Student: The target is C-type lectin domain family 2 member A, from Laurasiatheria: MECPEKWIGARDKCFYFSDDTRNWTASRRFCSSQRSELAQIDTPEDMKFLKMCTGTSMHWIGLSRALGESWRWTDGATFNAWFEISGNGLFAFLNTDGVSSSRGLVDIKWICSKPRF

The starting antibody Fv, numbered sequentially along each chain, is: VH: DVQLQESGPSLVKPSQTLSLTCSVTGDSDTYGFWSWIRKFPGNRLEYMGFVVPDGRTDYNPSLKSRISITRDTSKNQYYLDLNSVTTEDTATYYCANGDLDYWGQGTLVTVSA VL: DIVLTQSPATLSVTPGNSVSLSCRASQSVRNQLHWYQQKSHESPRLLIKYASKLESGIPSRFSGSGSGTDFTLSINSVETEDFGMYFCQQSIRNPETFGGGTKLEIK

A model of the two together, with the target as the first chain:
Amino acid sequence: MECPEKWIGARDKCFYFSDDTRNWTASRRFCSSQRSELAQIDTPEDMKFLKMCTGTSMHWIGLSRALGESWRWTDGATFNAWFEISGNGLFAFLNTDGVSSSRGLVDIKWICSKPRF
Amino acid sequence: DVQLQESGPSLVKPSQTLSLTCSVTGDSDTYGFWSWIRKFPGNRLEYMGFVVPDGRTDYNPSLKSRISITRDTSKNQYYLDLNSVTTEDTATYYCANGDLDYWGQGTLVTVSA
Amino acid sequence: DIVLTQSPATLSVTPGNSVSLSCRASQSVRNQLHWYQQKSHESPRLLIKYASKLESGIPSRFSGSGSGTDFTLSINSVETEDFGMYFCQQSIRNPETFGGGTKLEIK
Repeated sequence: MECPEKWIGARDKCFYFSDDTRNWTASRRFCSSQRSELAQIDTPEDMKFLKMCTGTSMHWIGLSRALGESWRWTDGATFNAWFEISGNGLFAFLNTDGVSSSRGLVDIKWICSKPRF
Repeated sequence: DVQLQESGPSLVKPSQTLSLTCSVTGDSDTYGFWSWIRKFPGNRLEYMGFVVPDGRTDYNPSLKSRISITRDTSKNQYYLDLNSVTTEDTATYYCANGDLDYWGQGTLVTVSA
Repeated sequence: DIVLTQSPATLSVTPGNSVSLSCRASQSVRNQLHWYQQKSHESPRLLIKYASKLESGIPSRFSGSGSGTDFTLSINSVETEDFGMYFCQQSIRNPETFGGGTKLEIK
């Protein structure tokens, strides 16, 4: 119904945009503590909204992989590759020009998401 | 903070295997991602490859037939083996974490008869 | 392989002046471009990651800009400890590659 305080509603999801910075694993742990996932981006509308909200800052999202394997969402679903993830990394982040990857060690902001309804 | 230090022979003969160890101390937030980089005379840097926590590797294709990067998690040590070396493999060898924000001090390896 | 061409090869500057160092990629690396400093007898030191993100502990006189194929490292008011080699590096495609470097030296 309504998103929790400090969370922003968009379509069928609530999103949390961090003020702090952490590596990917620590960011995922924060989202789990909030009964959420690192951001799930299911539609072009989700992508447009998140780009608008993040400006020029890099933010972790809920995609990861083992080396040489397909990308997966943090809930276990296989990523169907509807957008490009650039780079050789294992953990995905949103940037101004799209989604890129890192080995997950850099401290950047993160986005959590959970269902609105 | 994490600290990395390379060790191994400073002189290797052609056709032998160059073997180096990277020892890691301190609390690491790298999650077991370790890279090897080398710097040739003349300031040319070459990324050699890395190993990830489950032991999988990704190598520079130019080295793929000769390189092996392995780890011993119980000793917090990471290894580079480069087979069939020539004088063109003379370089300073560095270990680093996967995002290259922590580097060892480097070790010069000379390949000479 | 993605070739990174750094220019100029050598840049002479009087301390206090500002400089810009160029890195051009042979194909787009998006924002996957990183800058390192290496002083004599030292290991490379990461300065800027992902084109413009200043690494923790690096002085704010350093900044990075660019995307795609054209990137710039700027040093505002060069200090004597800034002299040395500067390298760019791309991480978008295996093999990851470094530029040939720019030597920053005292005028």

Tutor: Every structure here is predicted, and each outcome comes from comparing modelled interfaces, with nothing measured.

Student: What happens in the first round, with the light-chain replacement L:I92L?

Tutor: Computed binding goes down sharply. In CDR-L3, L:I92 rests against target S86, whereas the leucine variant has no reliable placement on the target. The side chains differ only in branching, so shape may matter here. The starting design remains the current lead.

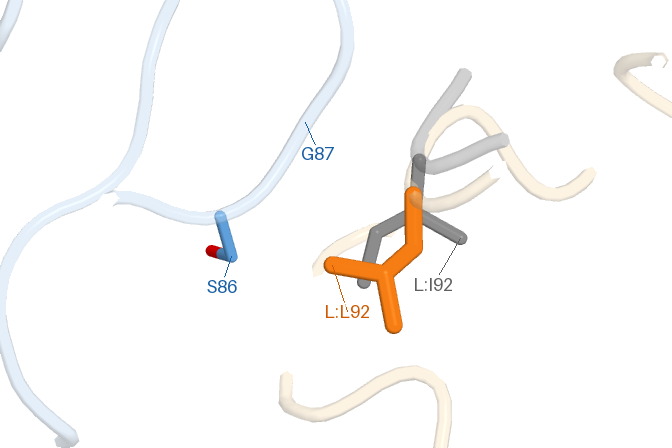
L:I92L is shown near target S86 and G87, with the old side chain gray, the new one orange and target residues blue. In every panel, a dashed line is a polar contact in that particular model; the text follows the consensus of the predictions, so the two can differ.

Student: What about the heavy-chain replacements H:F50Y and H:D101Q, together with L:Q32N?

Tutor: The modelled interface improves greatly, and all three enter the current lead. In CDR-H2, H:Y50 still lies against target R103 but leaves L67. H:Q101, like the aspartate, has no steady contact, and the shorter L:N32 gives up a hydrogen bond to the target's S101 backbone. Elsewhere, hydrogen bonds form to the backbone of target D107 and N88, while one to L105 and a salt bridge to E84 disappear. No single replacement can take the credit.

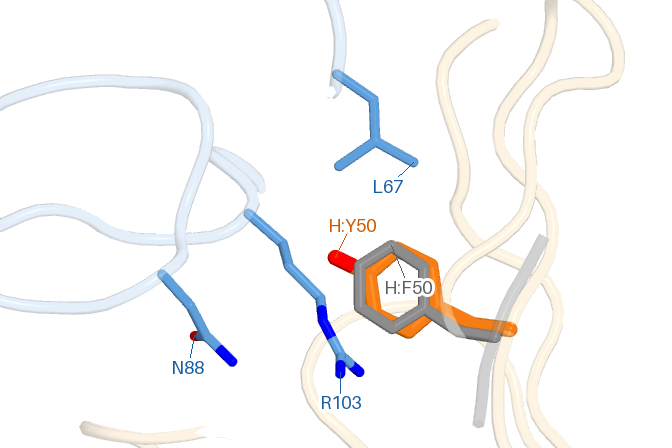
H:F50Y is shown with target L67, N88 and R103.

Student: How do H:Y50N, H:T57I and L:S91G fare?

Tutor: The modelled interface deteriorates badly, and no dependable pose emerges. H:Y50 leans on target R103, while H:T57 and L:S91 only graze the target. Losing the aromatic ring is a plausible cause, though the effects cannot be separated.

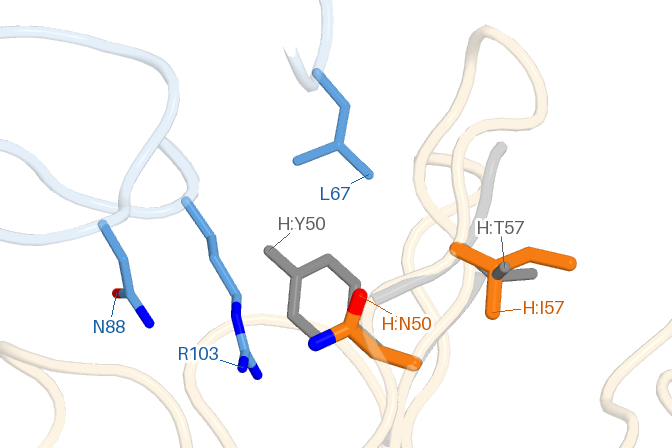
H:Y50N and H:T57I are overlaid on the earlier pose, near target L67, N88 and R103.

Student: And H:G98W, in CDR-H3?

Tutor: Computed binding goes down steeply. The glycine sits just within reach of target R103 and L105, and the variant finds no convincing fit. There is probably too little room for tryptophan.

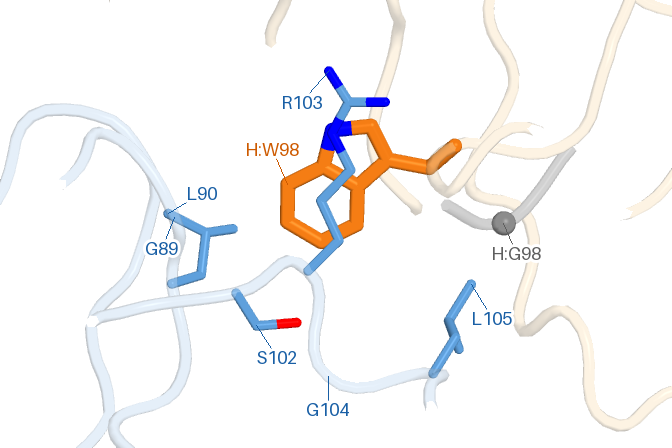
H:G98W is overlaid on the earlier pose, among target L90, R103 and L105.

Student: What comes of H:D99N, L:R30K and L:S91D?

Tutor: Together they send computed binding far down. In CDR-L1, L:R30 forms a salt bridge and a backbone hydrogen bond with target D97. Lysine loses both while keeping its bond to target S86, which suggests that positive charge alone is insufficient. The other two positions make only glancing contacts before and after, but their altered charges may contribute.

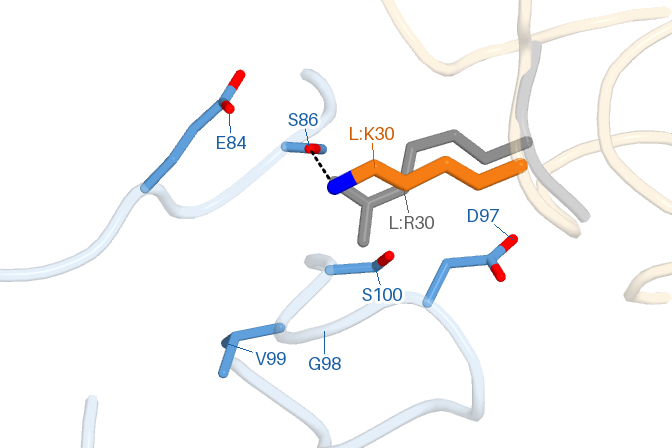
L:R30K is shown with target E84, S86 and D97.

Student: What does L:R30F do alone?

Tutor: The modelled interface deteriorates severely. Phenylalanine still rests on target S86, but it cannot reproduce arginine's hydrogen bonds or its salt bridge with D97. CDR-L2 also loses hydrogen bonds to target S102 and D107, so the disturbance seems to spread.

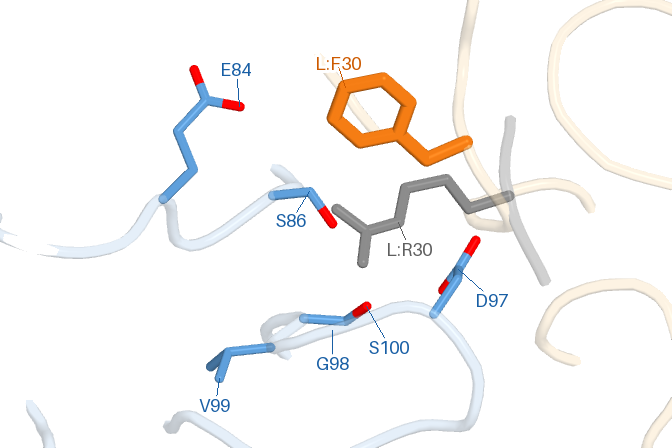
L:R30F appears beside target E84, S86 and D97.

Student: Next is H:D99S.

Tutor: Computed binding goes down heavily, leaving no trustworthy pose. In the current lead, this CDR-H3 aspartate only brushes target S102, R103, L105 and V106, so its contacts do not explain so large a drop.

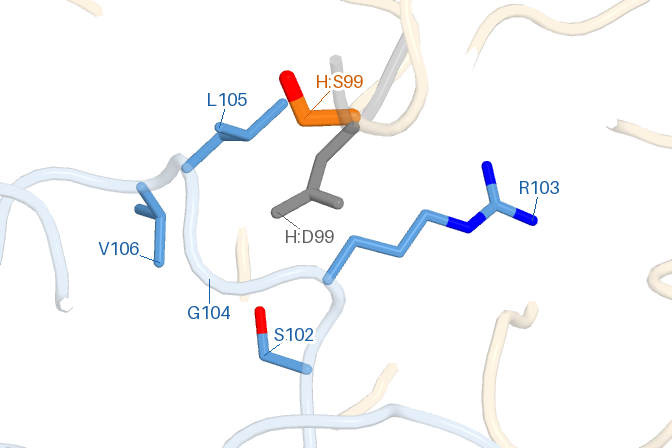
H:D99S is overlaid on the earlier pose, along target S102 to V106.

Student: How about L:Y50I, in CDR-L2?

Tutor: It makes the modelled interface deteriorate sharply. The tyrosine lies against target M58, F93 and V106 and hydrogen-bonds to S102, while the variant cannot be placed with confidence. Isoleucine is hydrophobic too, but this patch apparently suits a broad ring with a polar tip.

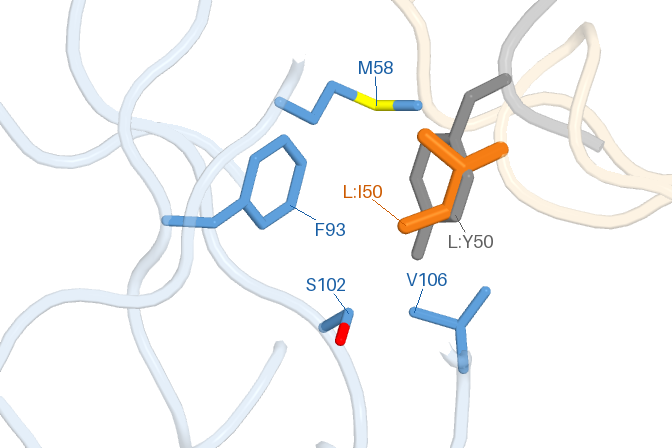
L:Y50I is shown with target M58, F93, S102 and V106.

Student: And H:F33Y, in CDR-H1?

Tutor: Computed binding goes down. Either ring sits against target L90 and R103, and the added hydroxyl gains no bond to the target. Meanwhile, L:Y50 loses contact with target V106 and L:K53 loses its bond to D107, perhaps through a small shift in the pose.

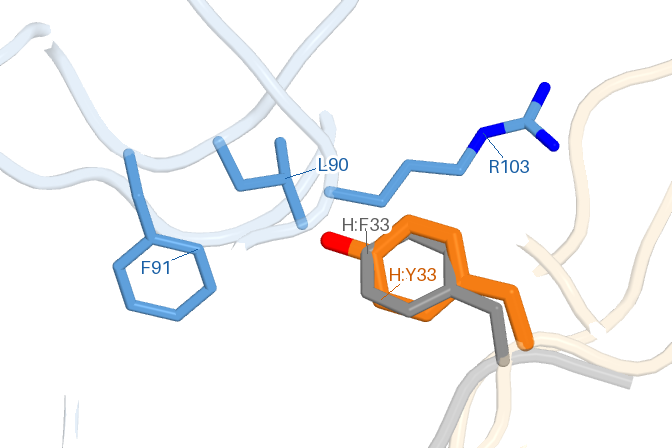
H:F33Y appears beside target L90, F91 and R103.

Student: What follows from H:R56K, in CDR-H2?

Tutor: Computed binding goes up, and the replacement joins the current lead. Lysine keeps the salt bridge with target E69 and the contact with L67, though not the hydrogen bond to the L67 backbone. Elsewhere, the heavy chain gains contacts with target F91, L105 and the R103 backbone, while the light chain loses some with S86, S102 and V106. The benefit may come from this resettling.

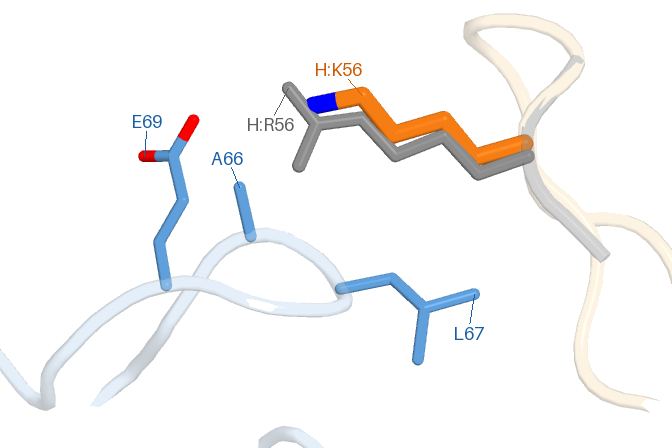
H:R56K is shown with target A66, L67 and E69.

Student: What about L:K53H?

Tutor: Computed binding is essentially unchanged. Histidine keeps this CDR-L2 position against target M58 but loses I108, and a backbone bond between L:S91 and target N88 also goes. The position seems to have some tolerance, and the current lead keeps its lysine.

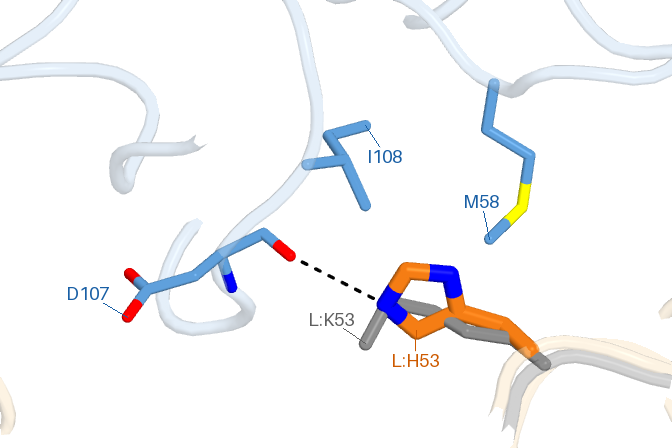
L:K53H appears near target M58, D107 and I108.

Student: How does L:I92Y turn out?

Tutor: The modelled interface deteriorates. Tyrosine preserves the backbone hydrogen bond with target N88 and adds contact with S86, but H:Q101 comes away from target L105. A bulkier side chain may gain locally at a cost elsewhere.

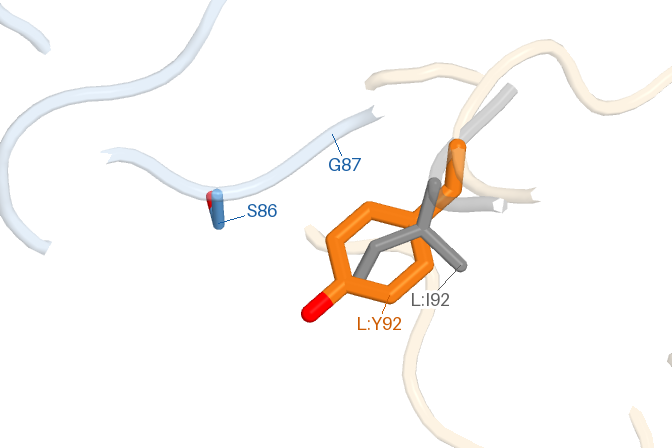
L:I92Y is shown with target S86 and G87.

Student: The next round combines H:D29T, H:F33M and L:R30N.

Tutor: Computed binding goes down drastically, with no reliable pose. H:D29 only skims the target, but H:F33 lies against target L90, F91 and R103, and L:R30 forms salt bridges with E84 and D97. Removing either the ring or the positive charge could account for much of the loss.

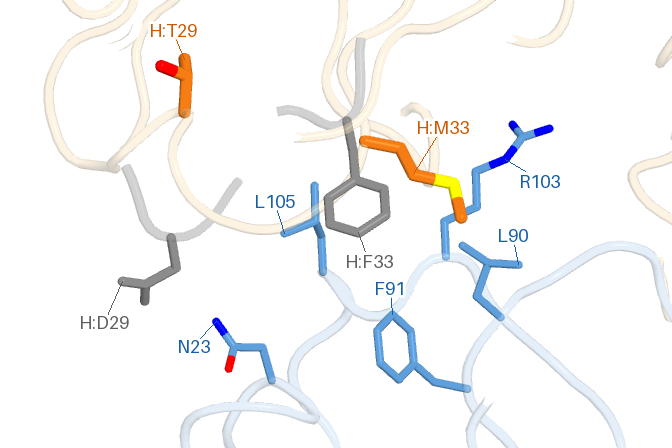
H:F33M and H:D29T are shown with target N23, L90, F91, R103 and L105.

Student: And H:S35G with L:R30T and L:K53Q?

Tutor: With those, the modelled interface deteriorates. Neither H:S35 nor the glycine has a steady target contact, and L:Q53 keeps target M58 but loses I108. The likeliest cause is L:T30, which is short and neutral, forfeits both salt bridges and only grazes target S86.

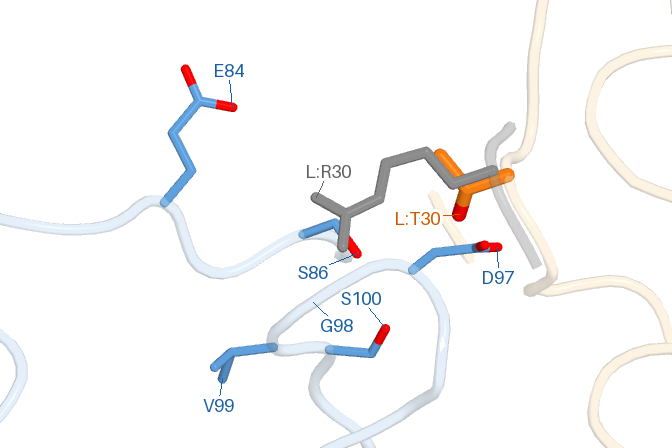
L:R30T appears near target E84, S86 and D97.

Student: What happens with H:G98T, H:D99E and H:Q101V, all in CDR-H3?

Tutor: Computed binding goes down a long way. H:T98 keeps the backbone bond to target R103. However, H:D99 hydrogen-bonds to the backbone of target R103, G104 and L105, and the longer glutamate retains only R103 while adding a bond to S102. H:V101 loses glutamine's hold on target L105. Together, they seem to spoil a close polar fit along this target loop.

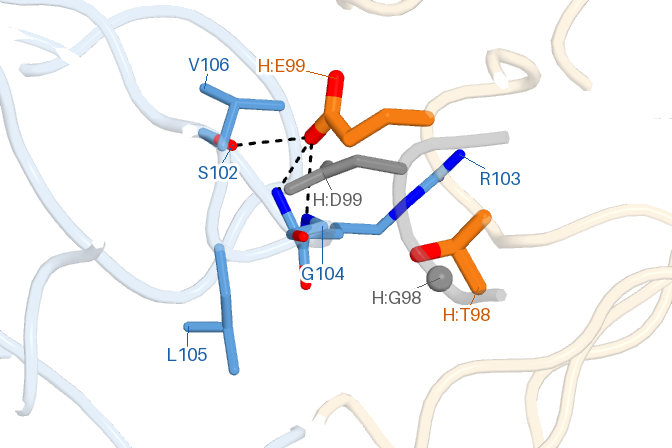
H:D99E and H:G98T are shown along target S102 to V106.

Student: What does L:R30N do on its own?

Tutor: The modelled interface deteriorates greatly. Asparagine scarcely reaches target S86 and loses the salt bridges with E84 and D97. With no accompanying replacement, this supports the idea that the acidic patch needs arginine's reach and charge.

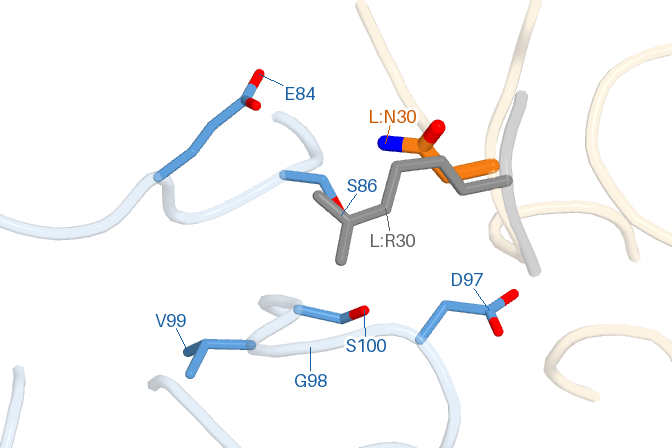
L:R30N is shown with target E84, S86 and D97.

Student: And L:E96D, in CDR-L3?

Tutor: The modelled interface improves, making this the current lead. The shorter aspartate keeps the salt bridge with target R103 and adds a hydrogen bond to N88, so it probably places the same charge more favorably. Elsewhere, gains include H:Y31 against target F91 and H:Y50 against L67, while some packing against target S86, L105 and V106 is lost.

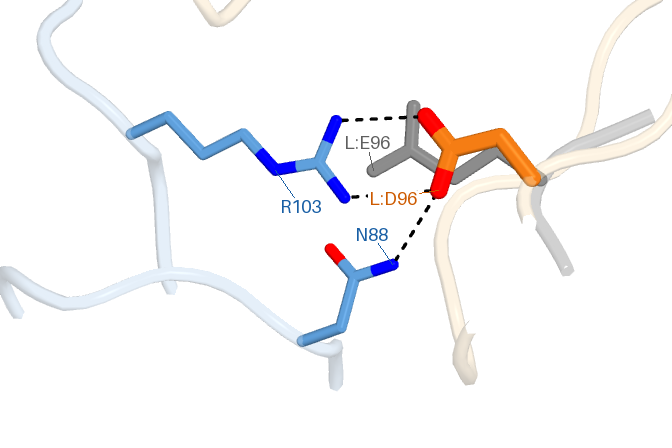
L:E96D appears beside target N88 and R103.

Student: How do H:F33W, H:Y50E and L:R93H fare together?

Tutor: Computed binding goes down. H:W33 adds contact with target G89, and H:E50 trades packing against target L67 and R103 for a salt bridge with R103. L:H93, like the arginine, only brushes target N88. Meanwhile, H:Y47 loses its hydrogen bond to target R103, and CDR-H3 loses contacts with V106. The new salt bridge apparently cannot make up for these losses.

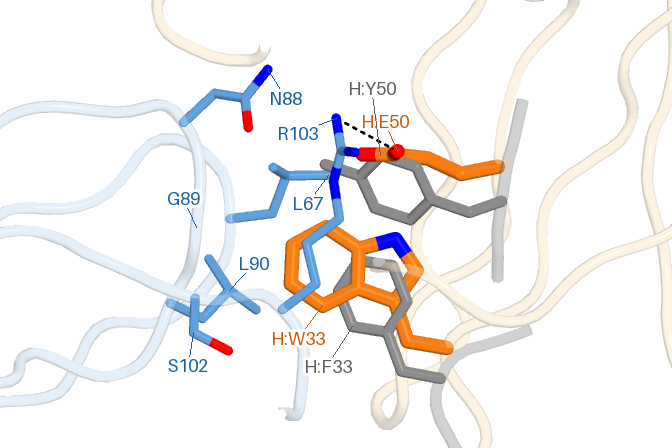
H:F33W and H:Y50E are shown with target L67, G89, L90 and R103.

Student: Which design is best overall?

Tutor: The one carrying H:F50Y, H:R56K, H:D101Q, L:Q32N and L:E96D. Its interface is predicted with confidence, and its computed binding is far above that of the start. Its sequence is: VH: DVQLQESGPSLVKPSQTLSLTCSVTGDSDTYGFWSWIRKFPGNRLEYMGYVVPDGKTDYNPSLKSRISITRDTSKNQYYLDLNSVTTEDTATYYCANGDLQYWGQGTLVTVSA VL: DIVLTQSPATLSVTPGNSVSLSCRASQSVRNNLHWYQQKSHESPRLLIKYASKLESGIPSRFSGSGSGTDFTLSINSVETEDFGMYFCQQSIRNPDTFGGGTKLEIK

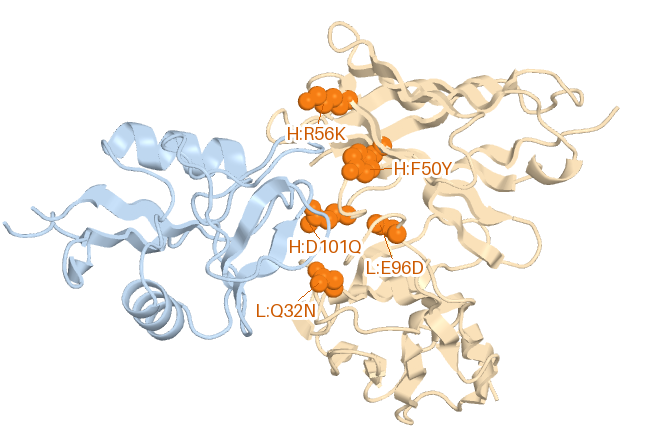
The whole final complex is shown with the target pale blue, the binder pale orange and the side chains that differ from the start as orange spheres.

Student: So what does this target want from a binder?

Tutor: The predictions favor surrounding target R103 with aromatic rings at H:F33 and H:Y50, a hydrogen bond from H:Y47, and a short acid at L:D96 that also reaches target N88. Along the target's S102 to D107 stretch, they favor a tiny H:G98, an aspartate at H:D99 to bond with the backbone, and a polar H:Q101.

On the light chain, they favor a long, positive L:R30 facing target E84 and D97, an aromatic L:Y50 against target F93, and isoleucine over leucine or tyrosine at L:I92. On the heavy chain, lysine is preferred to arginine at H:K56, beside target L67.

They weigh against replacing L:R30 or H:D99, putting bulk at H:G98, adding a hydroxyl to H:F33, or removing the aromatic rings. An extra local contact does not ensure better computed binding, so each replacement has to be judged across the whole modelled interface.